The starting design is a 63-residue minibinder, modelled with its N-terminal loop and two helices lying against an acetyltransferase family protein from Nocardiopsis. All structures and binding effects described here are computed, and none is measured.

Target sequence, possibly one domain of the protein: MAGRPRIRERTDEDLDELGTILTRVHAEDGYPVEGVASPRAWLTDPGFLRSWVAERDGVLLGQVSLADPEGAETIALWRERTERDIDEVAVLARLFVSPEARGLGTGEALTRAVMEHAREHDTALVLDVMAKDRAAIRLYERLGWERLGDIVHAFDGYPGAPAHCYAWTSSTT

Starting binder: MSLPFFKRRLRKLEQKASAARSEEEQQRFIAAIRRLVGHFSDNIGVDVRRDENGRFRAYLYLK

Folding the sequences together gives this model.
């Protein structure tokens, strides 16, 4: 009987295993689209405020990061729609799940960990998600994220890839 | 979050709080300072108060 994944804060000791997972995710799914020339650098951008991992029986299943909002395309939509300051929001970013851990609720558990942290610190969240990722879209909507609008992720050359932007706050009671 | 990034954002928020044009705006930036410190570390507390020149400063301490 498979237990639920345990969610904990990421440590530097996790980075090599996460890099291996990320390389496999890219090989199988094409995420990240820009490739993974340096997995460690991709996971440790200075603007990542906090990161979490999912694990079971000492094996990592995936990760997510909370990121600073500066420079994110989604922030323009959030500011327009809410008229709130950039200092009130953070970005859910870098969510990926090992192919072997799919179907175990791992992505939901990671997402909920970020949401709980944001609630505890009175911080709103935004994210963007590729329009083709219907499973992730259904998850975010089920968890109460609201659609802000759409963007196109531009790459060197054309065409870009369409994405949906979502926001979440804990403030209802 | 890297320490240089944290220090840069903290200083910017101190400046915004000091330049605030109303008590409501002032309190929003003070709250933003508390959020930033909370994202940085569970083990660091912050006291935000005016210095001798009337400018807001964030005073960090180990919990």
């Amino acid at each position: 009987m498979a237990g639920r994944p345990r969610i904990r804060e990421r440590t530097d000791e996790d980075l090599d295993e996460l890099g291996t997972i990320l390389t496999r995710v890219h090989a199988e799914d094409g995420y990240p689209v820009e490739g993974v020339a340096s997995p460690r650098a991709w996971l440790t951008d200075p603007g990542f405020l906090r990161s979490w991992v999912a694990e079971r029986d000492g094996v990592l299943l995936g990760q997510v990061s909370l990121a600073d909002p500066e420079g994110a395309e989604t922030i323009a939509l959030w500011r327009e729609r809410t008229e709130r300051d950039i200092d009130e929001v953070a970005v859910l970013a870098r969510l990926f799940v090992s192919p072997e851990a799919r179907g175990l609720g791992t992505g939901e558990a990671l997402t909920r960990a970020v949401m709980e942290h944001a609630r505890e610190h009175d911080t709103a969240l935004v994210l963007d998600v590729m329009a083709k990722d219907r499973a992730a879209i259904r998850l975010y909507e089920r968890l109460g994220w609201e659609r802000l609008g759409d963007i196109v992720h531009a790459f060197d050359g054309y065409p870009g890839a369409p994405a949906h932007c979502y926001a979440w706050t804990s403030s209802t009671t | 979050m890297s320490l240089p990034f944290f220090k840069r954002r903290l200083r910017k928020l101190e400046q915004k709080a000091s330049a605030a044009r109303s008590e409501e705006e002032q309190q929003r930036f003070i709250a933003a300072i508390r959020r930033l410190v909370g994202h940085f570390s569970d083990n660091i507390g912050v006291d935000v108060r005016r210095d001798e020149n009337g400018r807001f400063r964030a005073y960090l301490y180990l919990k």

The binder's M1 pairs its backbone with target F48 and L49. On helix 1, F5 rests against target P46, G47 and D68, while R9 forms salt bridges with target D68 and D87, and K16 with D87. On helix 2, R35 hydrogen-bonds to the backbone of target D87, and H39 sits among target L49, L66, H117, H121 and T123. Just beyond, binder D42 pairs with target R50 but lies near the like-charged target E9. Swaps always refer to the binder, and each design is compared with the parent sequence, meaning the best one so far.

Carrying L13F+R28N, the binder is predicted to attach less firmly. L13 on helix 1 and R28 on helix 2 only graze target D87 and E88, respectively, and the variant cannot be placed reliably. Losing a positive charge near these acids may matter, but such light contacts explain little.

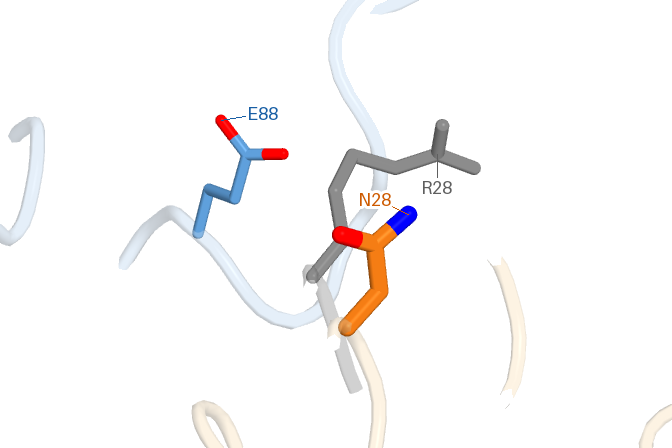
R28N near target E88, with the old side chain in gray, the new one in orange and the target in blue. Dashes in these pictures mark polar contacts in a single prediction; some don't hold up in repeat predictions, and the text doesn't count them.

S2F+F5H+A32K+H39Q probably impairs binding severely, according to the prediction. The swaps reach across the interface, from S2 and F5 beside target P46 to A32 against target D87, and no dependable pose emerges. Glutamine can hydrogen-bond, but may not replace the packing of the H39 ring against target L49 and L66.

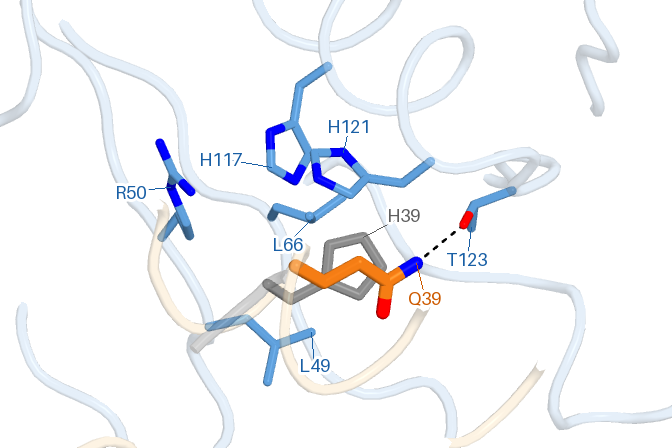
H39Q among target L49, R50, L66, H117, H121 and T123.

S2Y+F5H+R9Y is a large predicted regression from the parent sequence. Tyrosine cannot make the salt bridges from R9 to target D68 and D87, and histidine offers target P46 a more polar ring than F5 does. Either could contribute, though the new geometry is uncertain.

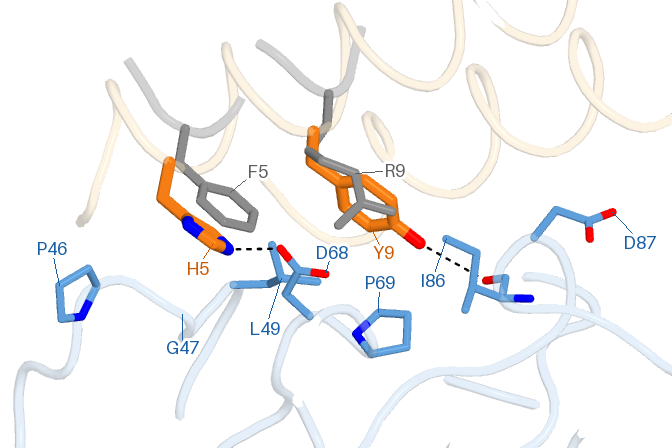
F5H and R9Y with target residues including P46, G47, D68 and D87.

With R9Y+L13R+G38W+D42E, the modelled binder underperforms the parent sequence by a wide margin and finds no convincing position. The R9 charge is removed, and the acid that pairs with target R50 is lengthened. Tryptophan may also crowd the end of helix 2, where the G38 backbone bonds to that same arginine.

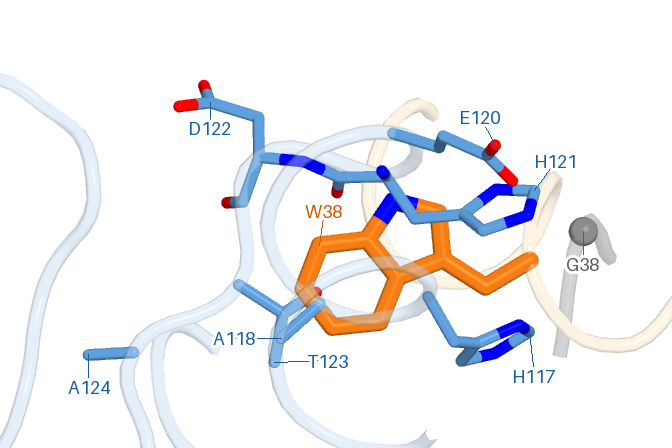
G38W laid onto the parent's pose, near target H117, H121, D122 and T123.

As far as predicted binding goes, F5H+L13R+D42Y is detrimental. Tyrosine at binder position 42 removes a like charge near target E9, but also gives up the salt bridge to target R50. That loss or altered packing at position 5 could be responsible, but there is no trustworthy pose to tell from.

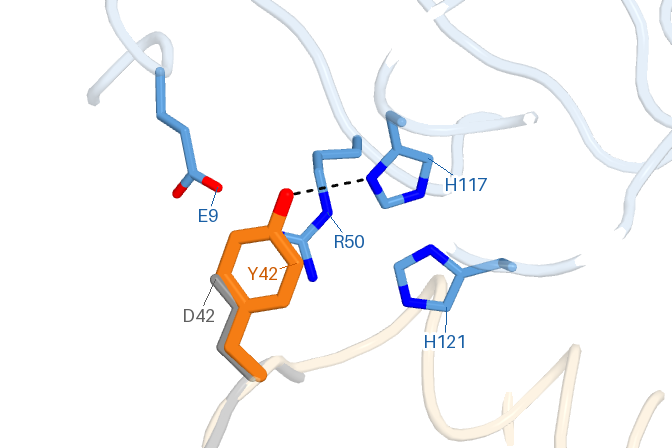
D42Y beside target E9, R50, H117 and H121.

Carrying R9S+L13K+R35P+F40A, the binder is expected to attach far less firmly, and its placement is unresolved. Both R9 and R35 reach target D87 in the parent, whereas F40 only brushes target R50. Proline also lacks a backbone amide hydrogen and may distort helix 2.

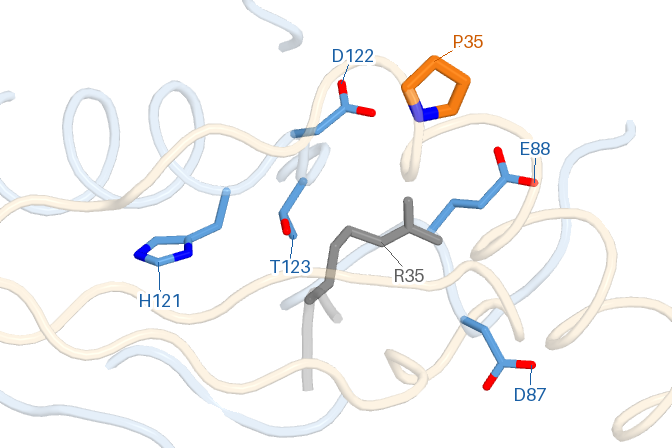
R35P laid onto the parent's pose, with target D87, E88, H121 and T123.

F5L+R35N is predicted to impair binding greatly, leaving no reliable pose. Leucine removes the flat ring lying against target P46 and G47. Asparagine is probably too short to follow R35 past target H121 to the backbone of target D87.

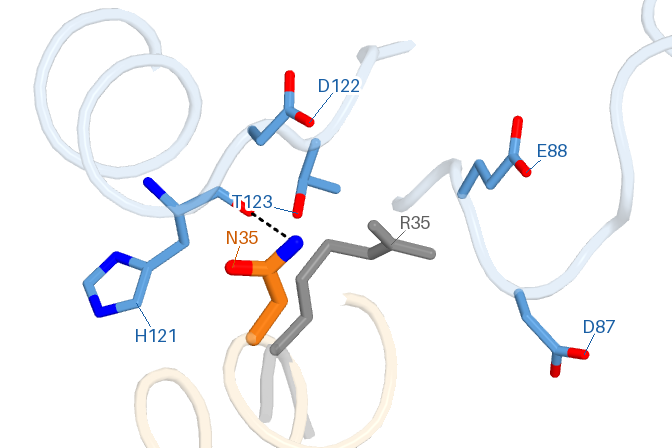
R35N with target D87, E88, H121 and T123.

S2T+F40L is a computed improvement on the parent sequence. Where S2 only skims target P46, T2 packs against it and makes a backbone-to-backbone hydrogen bond, so the branched side chain may help settle the loop. L40, like F40, hardly meets target R50. Elsewhere, binder R9 trades its bridge to target D87 for one to E70, and H39 loses its packing against target H121. Both swaps are carried forward.

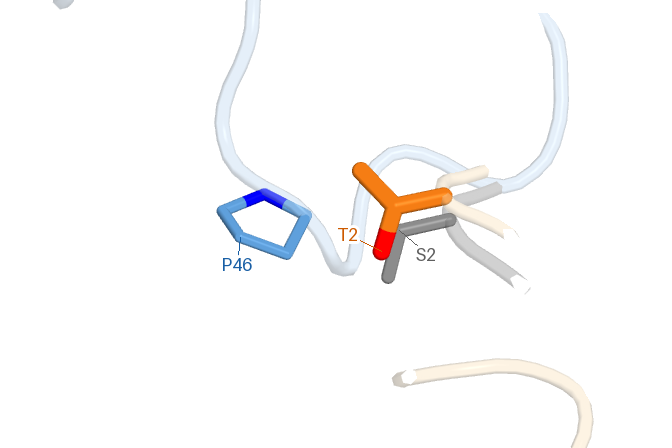
S2T beside target P46.

With F5Y+L13I+R55E, the modelled binder outperforms the parent sequence. Y5 keeps the ring's packing against target P46, G47 and D68 and adds a hydrogen bond to D68, a natural partner for its hydroxyl. I13 now rests against target D87, while position 55, on strand 2, has no lasting contact either way. Binder M1 and R9 gain packing, although the bridges from R9 to target E70 and from R28 to target D85 go. This design becomes the parent sequence.

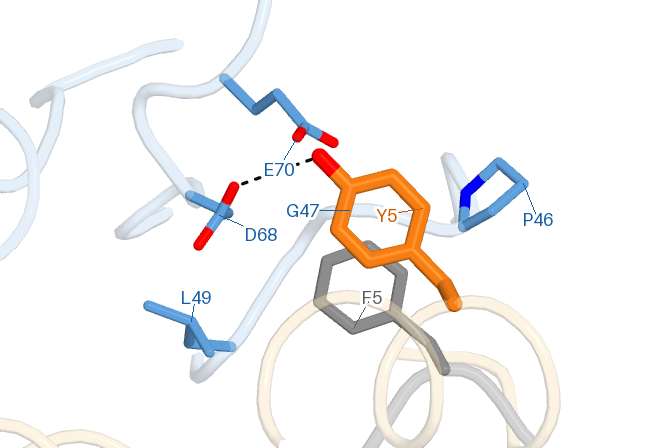
F5Y with target P46, G47, L49, D68 and E70.

For predicted binding, R8H+S41Q is detrimental. On helix 1, the salt bridge from R8 to target E70 becomes a hydrogen bond from H8, while loop position 41 stays at the fringe of target R50. This suggests that the glutamate prefers a charged partner to a mostly neutral histidine.

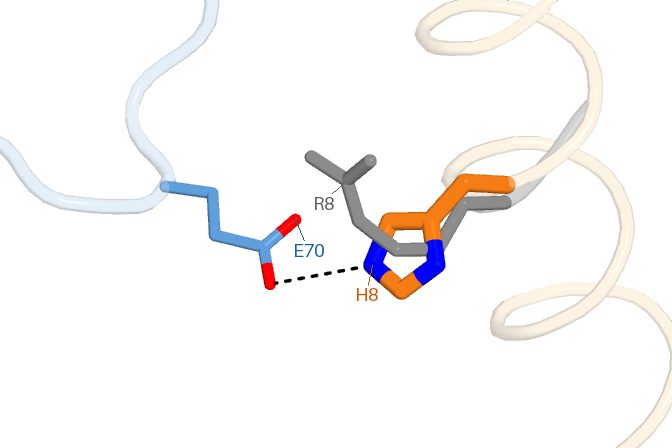
R8H beside target E70.

Carrying R8H+I13R+R35N+H39A, the binder is predicted to hold much less firmly and cannot be positioned with confidence. The helix 1 swaps alter partners of target E70 and D87. On helix 2, R35 is shortened, and alanine cannot supply the H39 side chain's hydrogen bonds to target H117 and T123.

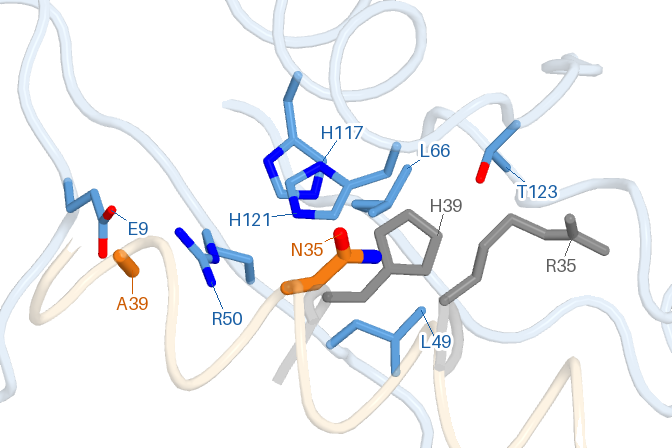
H39A and R35N laid onto the parent's pose, near target L49, L66, H117, H121 and T123.

R35N+H39S probably impairs binding heavily, with the prediction giving no settled pose. Both replacements are polar but short, and presumably miss the target D87 backbone and the hollow at target L49 and L66. Helix 1 is untouched, so these two helix 2 swaps are enough for a large loss.

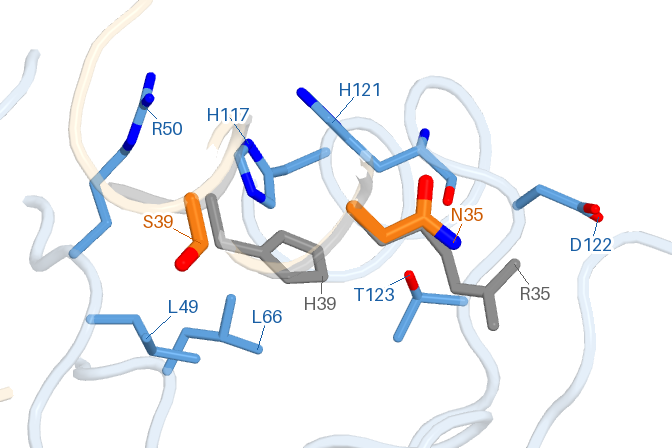
H39S and R35N laid onto the parent's pose, near target L49, L66, H117, H121 and T123.

I13V+G38Y is a predicted regression from the parent sequence. The smaller V13 still contacts target D87. Y38 keeps the backbone hydrogen bond to target R50, but exchanges the one to target H121 for packing against that residue. The added ring may not repay the lost bond, or valine may fit less snugly.

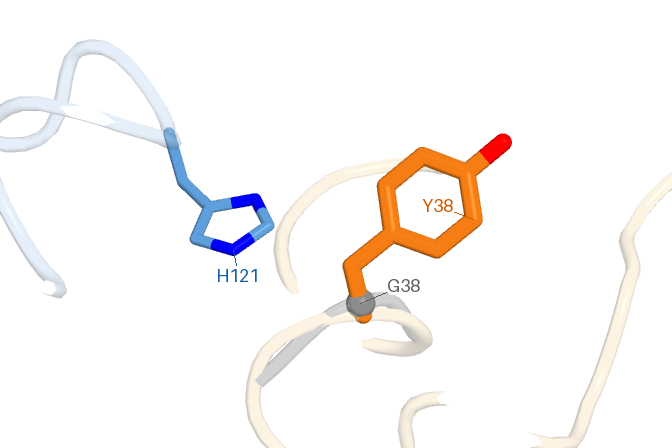
G38Y beside target H121.

With Q15E+Q26R+F29S+R49E, the modelled binder outperforms the parent sequence. Binder positions 15 on helix 1, 26 on helix 2 and 49 on strand 1 make no persistent contact before or after, and F29S removes helix 2 packing against target D85. The contacts do not explain the gain. All four swaps pass into the parent sequence.

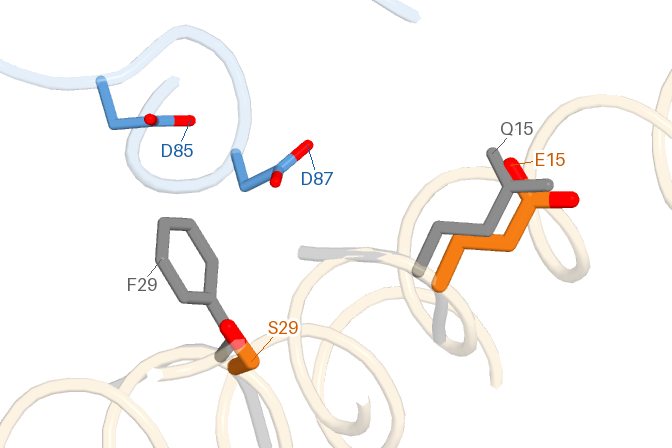
F29S and Q15E with target D85 and D87.

As far as computed binding goes, Y5N+R35H is strongly detrimental, and no clear pose remains. Asparagine lacks the ring that Y5 lays across target P46 and G47. Histidine probably lacks the reach that lets R35 bond to the target D87 backbone.

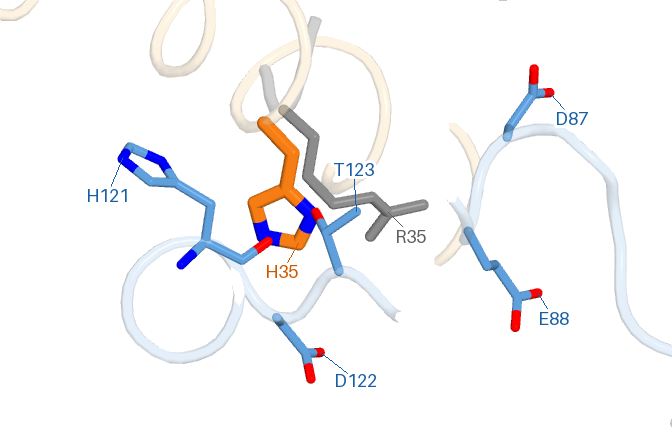
R35H with target D87, E88, H121 and T123.

Carrying T2S+Y5F+L40F, the binder is expected to attach far less firmly. These swaps restore three starting residues. S2 loses the backbone bond and most of the contact with target P46, F5 loses the hydrogen bond to target D68, and F40 lacks the packing that L40 by now makes against target L49. Binder M1 also slips off target G47 and D68, so several modest contacts appear to add up.

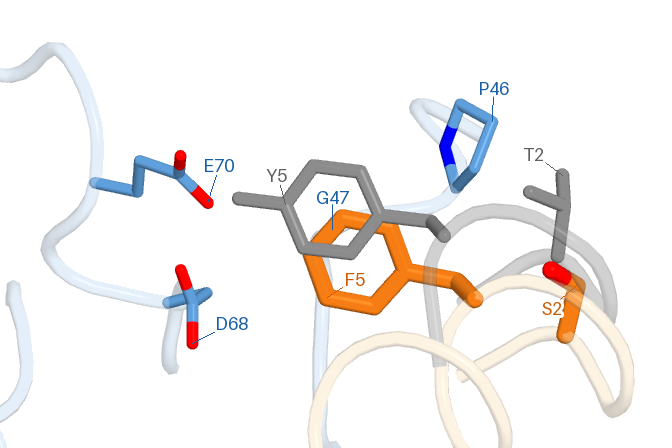
Y5F and T2S with target P46, G47, D68 and E70.

M1Y+K16I is predicted to impair binding. M1 nestles against target G47, L49 and D68 and pairs with the target F48 backbone, whereas Y1 only grazes target D12. I16 loses the lysine's salt bridges to target D85 and D87. The binder shifts, bringing R8 and R9 to target P46 as T2 leaves it, which apparently does not compensate.

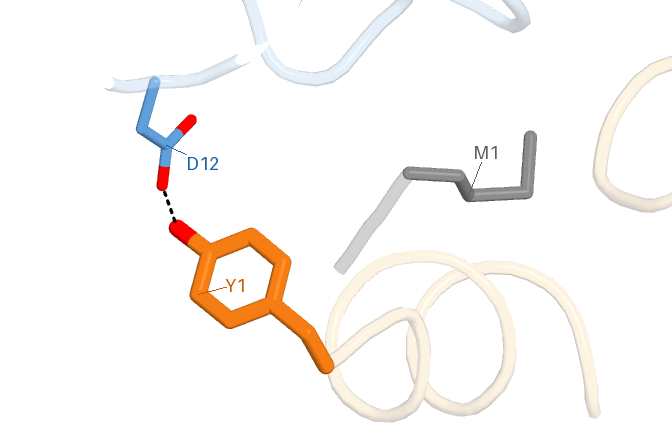
M1Y near target D12, with the old binder laid onto the new pose.

Y5G+R8K+R35M is a large computed regression from the parent sequence, with no credible placement. Lysine keeps the charge that R8 offers target E70, so the other swaps seem likelier causes. Glycine removes the Y5 ring, and methionine, although long, cannot donate the hydrogen bond from R35 to target D87.

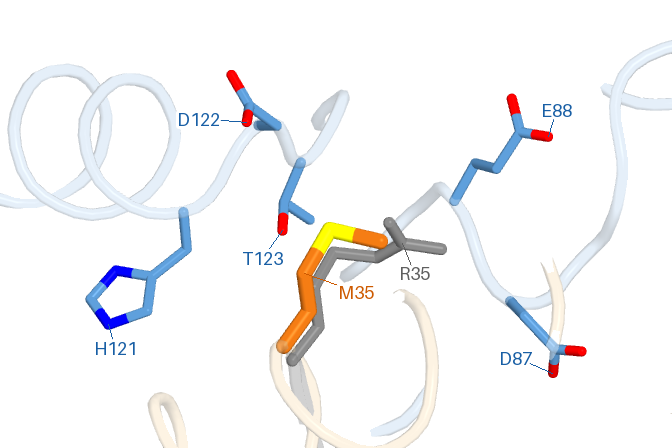
R35M with target D87, E88, H121 and T123.

With T2S+Y5G+H39Y, the modelled binder falls far short of the parent sequence. The pose moves, S2 and G5 make no sustained contact, and R8 loses its bridge to target E70. Y39 still lies against target L49 and L66 but makes none of the histidine's hydrogen bonds, suggesting that a ring alone may not suffice there.

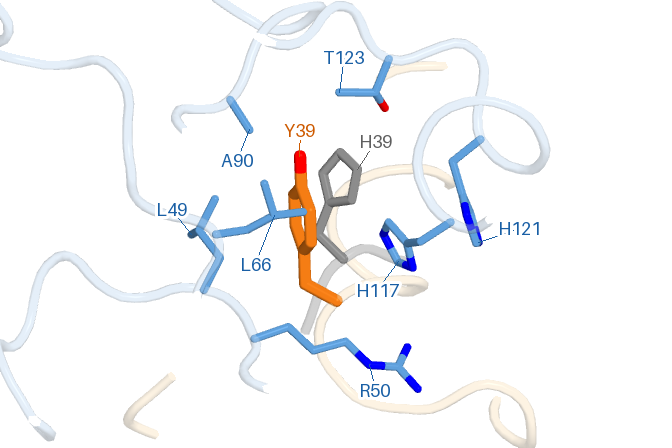
H39Y among target L49, R50, L66, H117, H121 and T123.

The best design overall carries S2T+F5Y+L13I+Q15E+Q26R+F29S+F40L+R49E+R55E. It is predicted to bind far better than the starting design, with a confidently modelled interface.

Final binder: MTLPYFKRRLRKIEEKASAARSEEERQRSIAAIRRLVGHLSDNIGVDVERDENGEFRAYLYLK

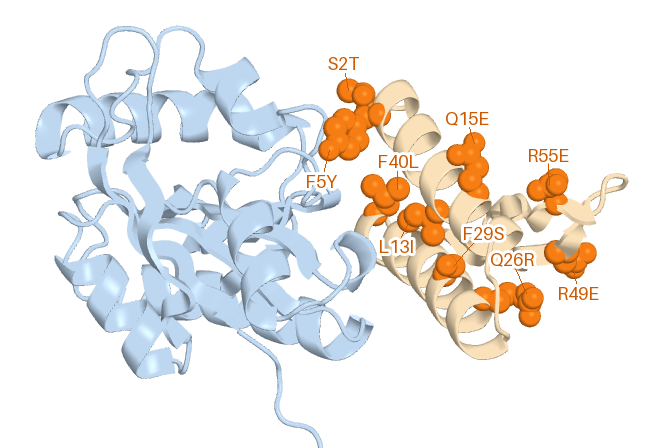
The final complex, with the target in pale blue, the binder in pale orange and side chains that differ from the start as orange spheres.

The predictions favor a binder that covers three neighboring patches, though every design combines swaps, so the preference at any one position is an inference. Along the target's P46 to L49 stretch and D68, they favor methionine at binder position 1 and threonine at 2 for packing and backbone pairing, with tyrosine at 5 supplying both a ring and a hydrogen bond. Facing the target's acidic D68, E70, D85 and D87, they favor long, positive side chains at binder positions 8, 9, 12 and 16, with isoleucine packing at 13.

On helix 2, they favor arginine at 35 to reach the target D87 backbone, glycine at 38, and leucine at 40 against target L49. Histidine suits position 39, where it both packs against target L49 and L66 and hydrogen-bonds to target H117 and T123. The changes to avoid are replacing binder R9, R35 or H39 and removing the ring at position 5, since every design that does so shows a large predicted loss.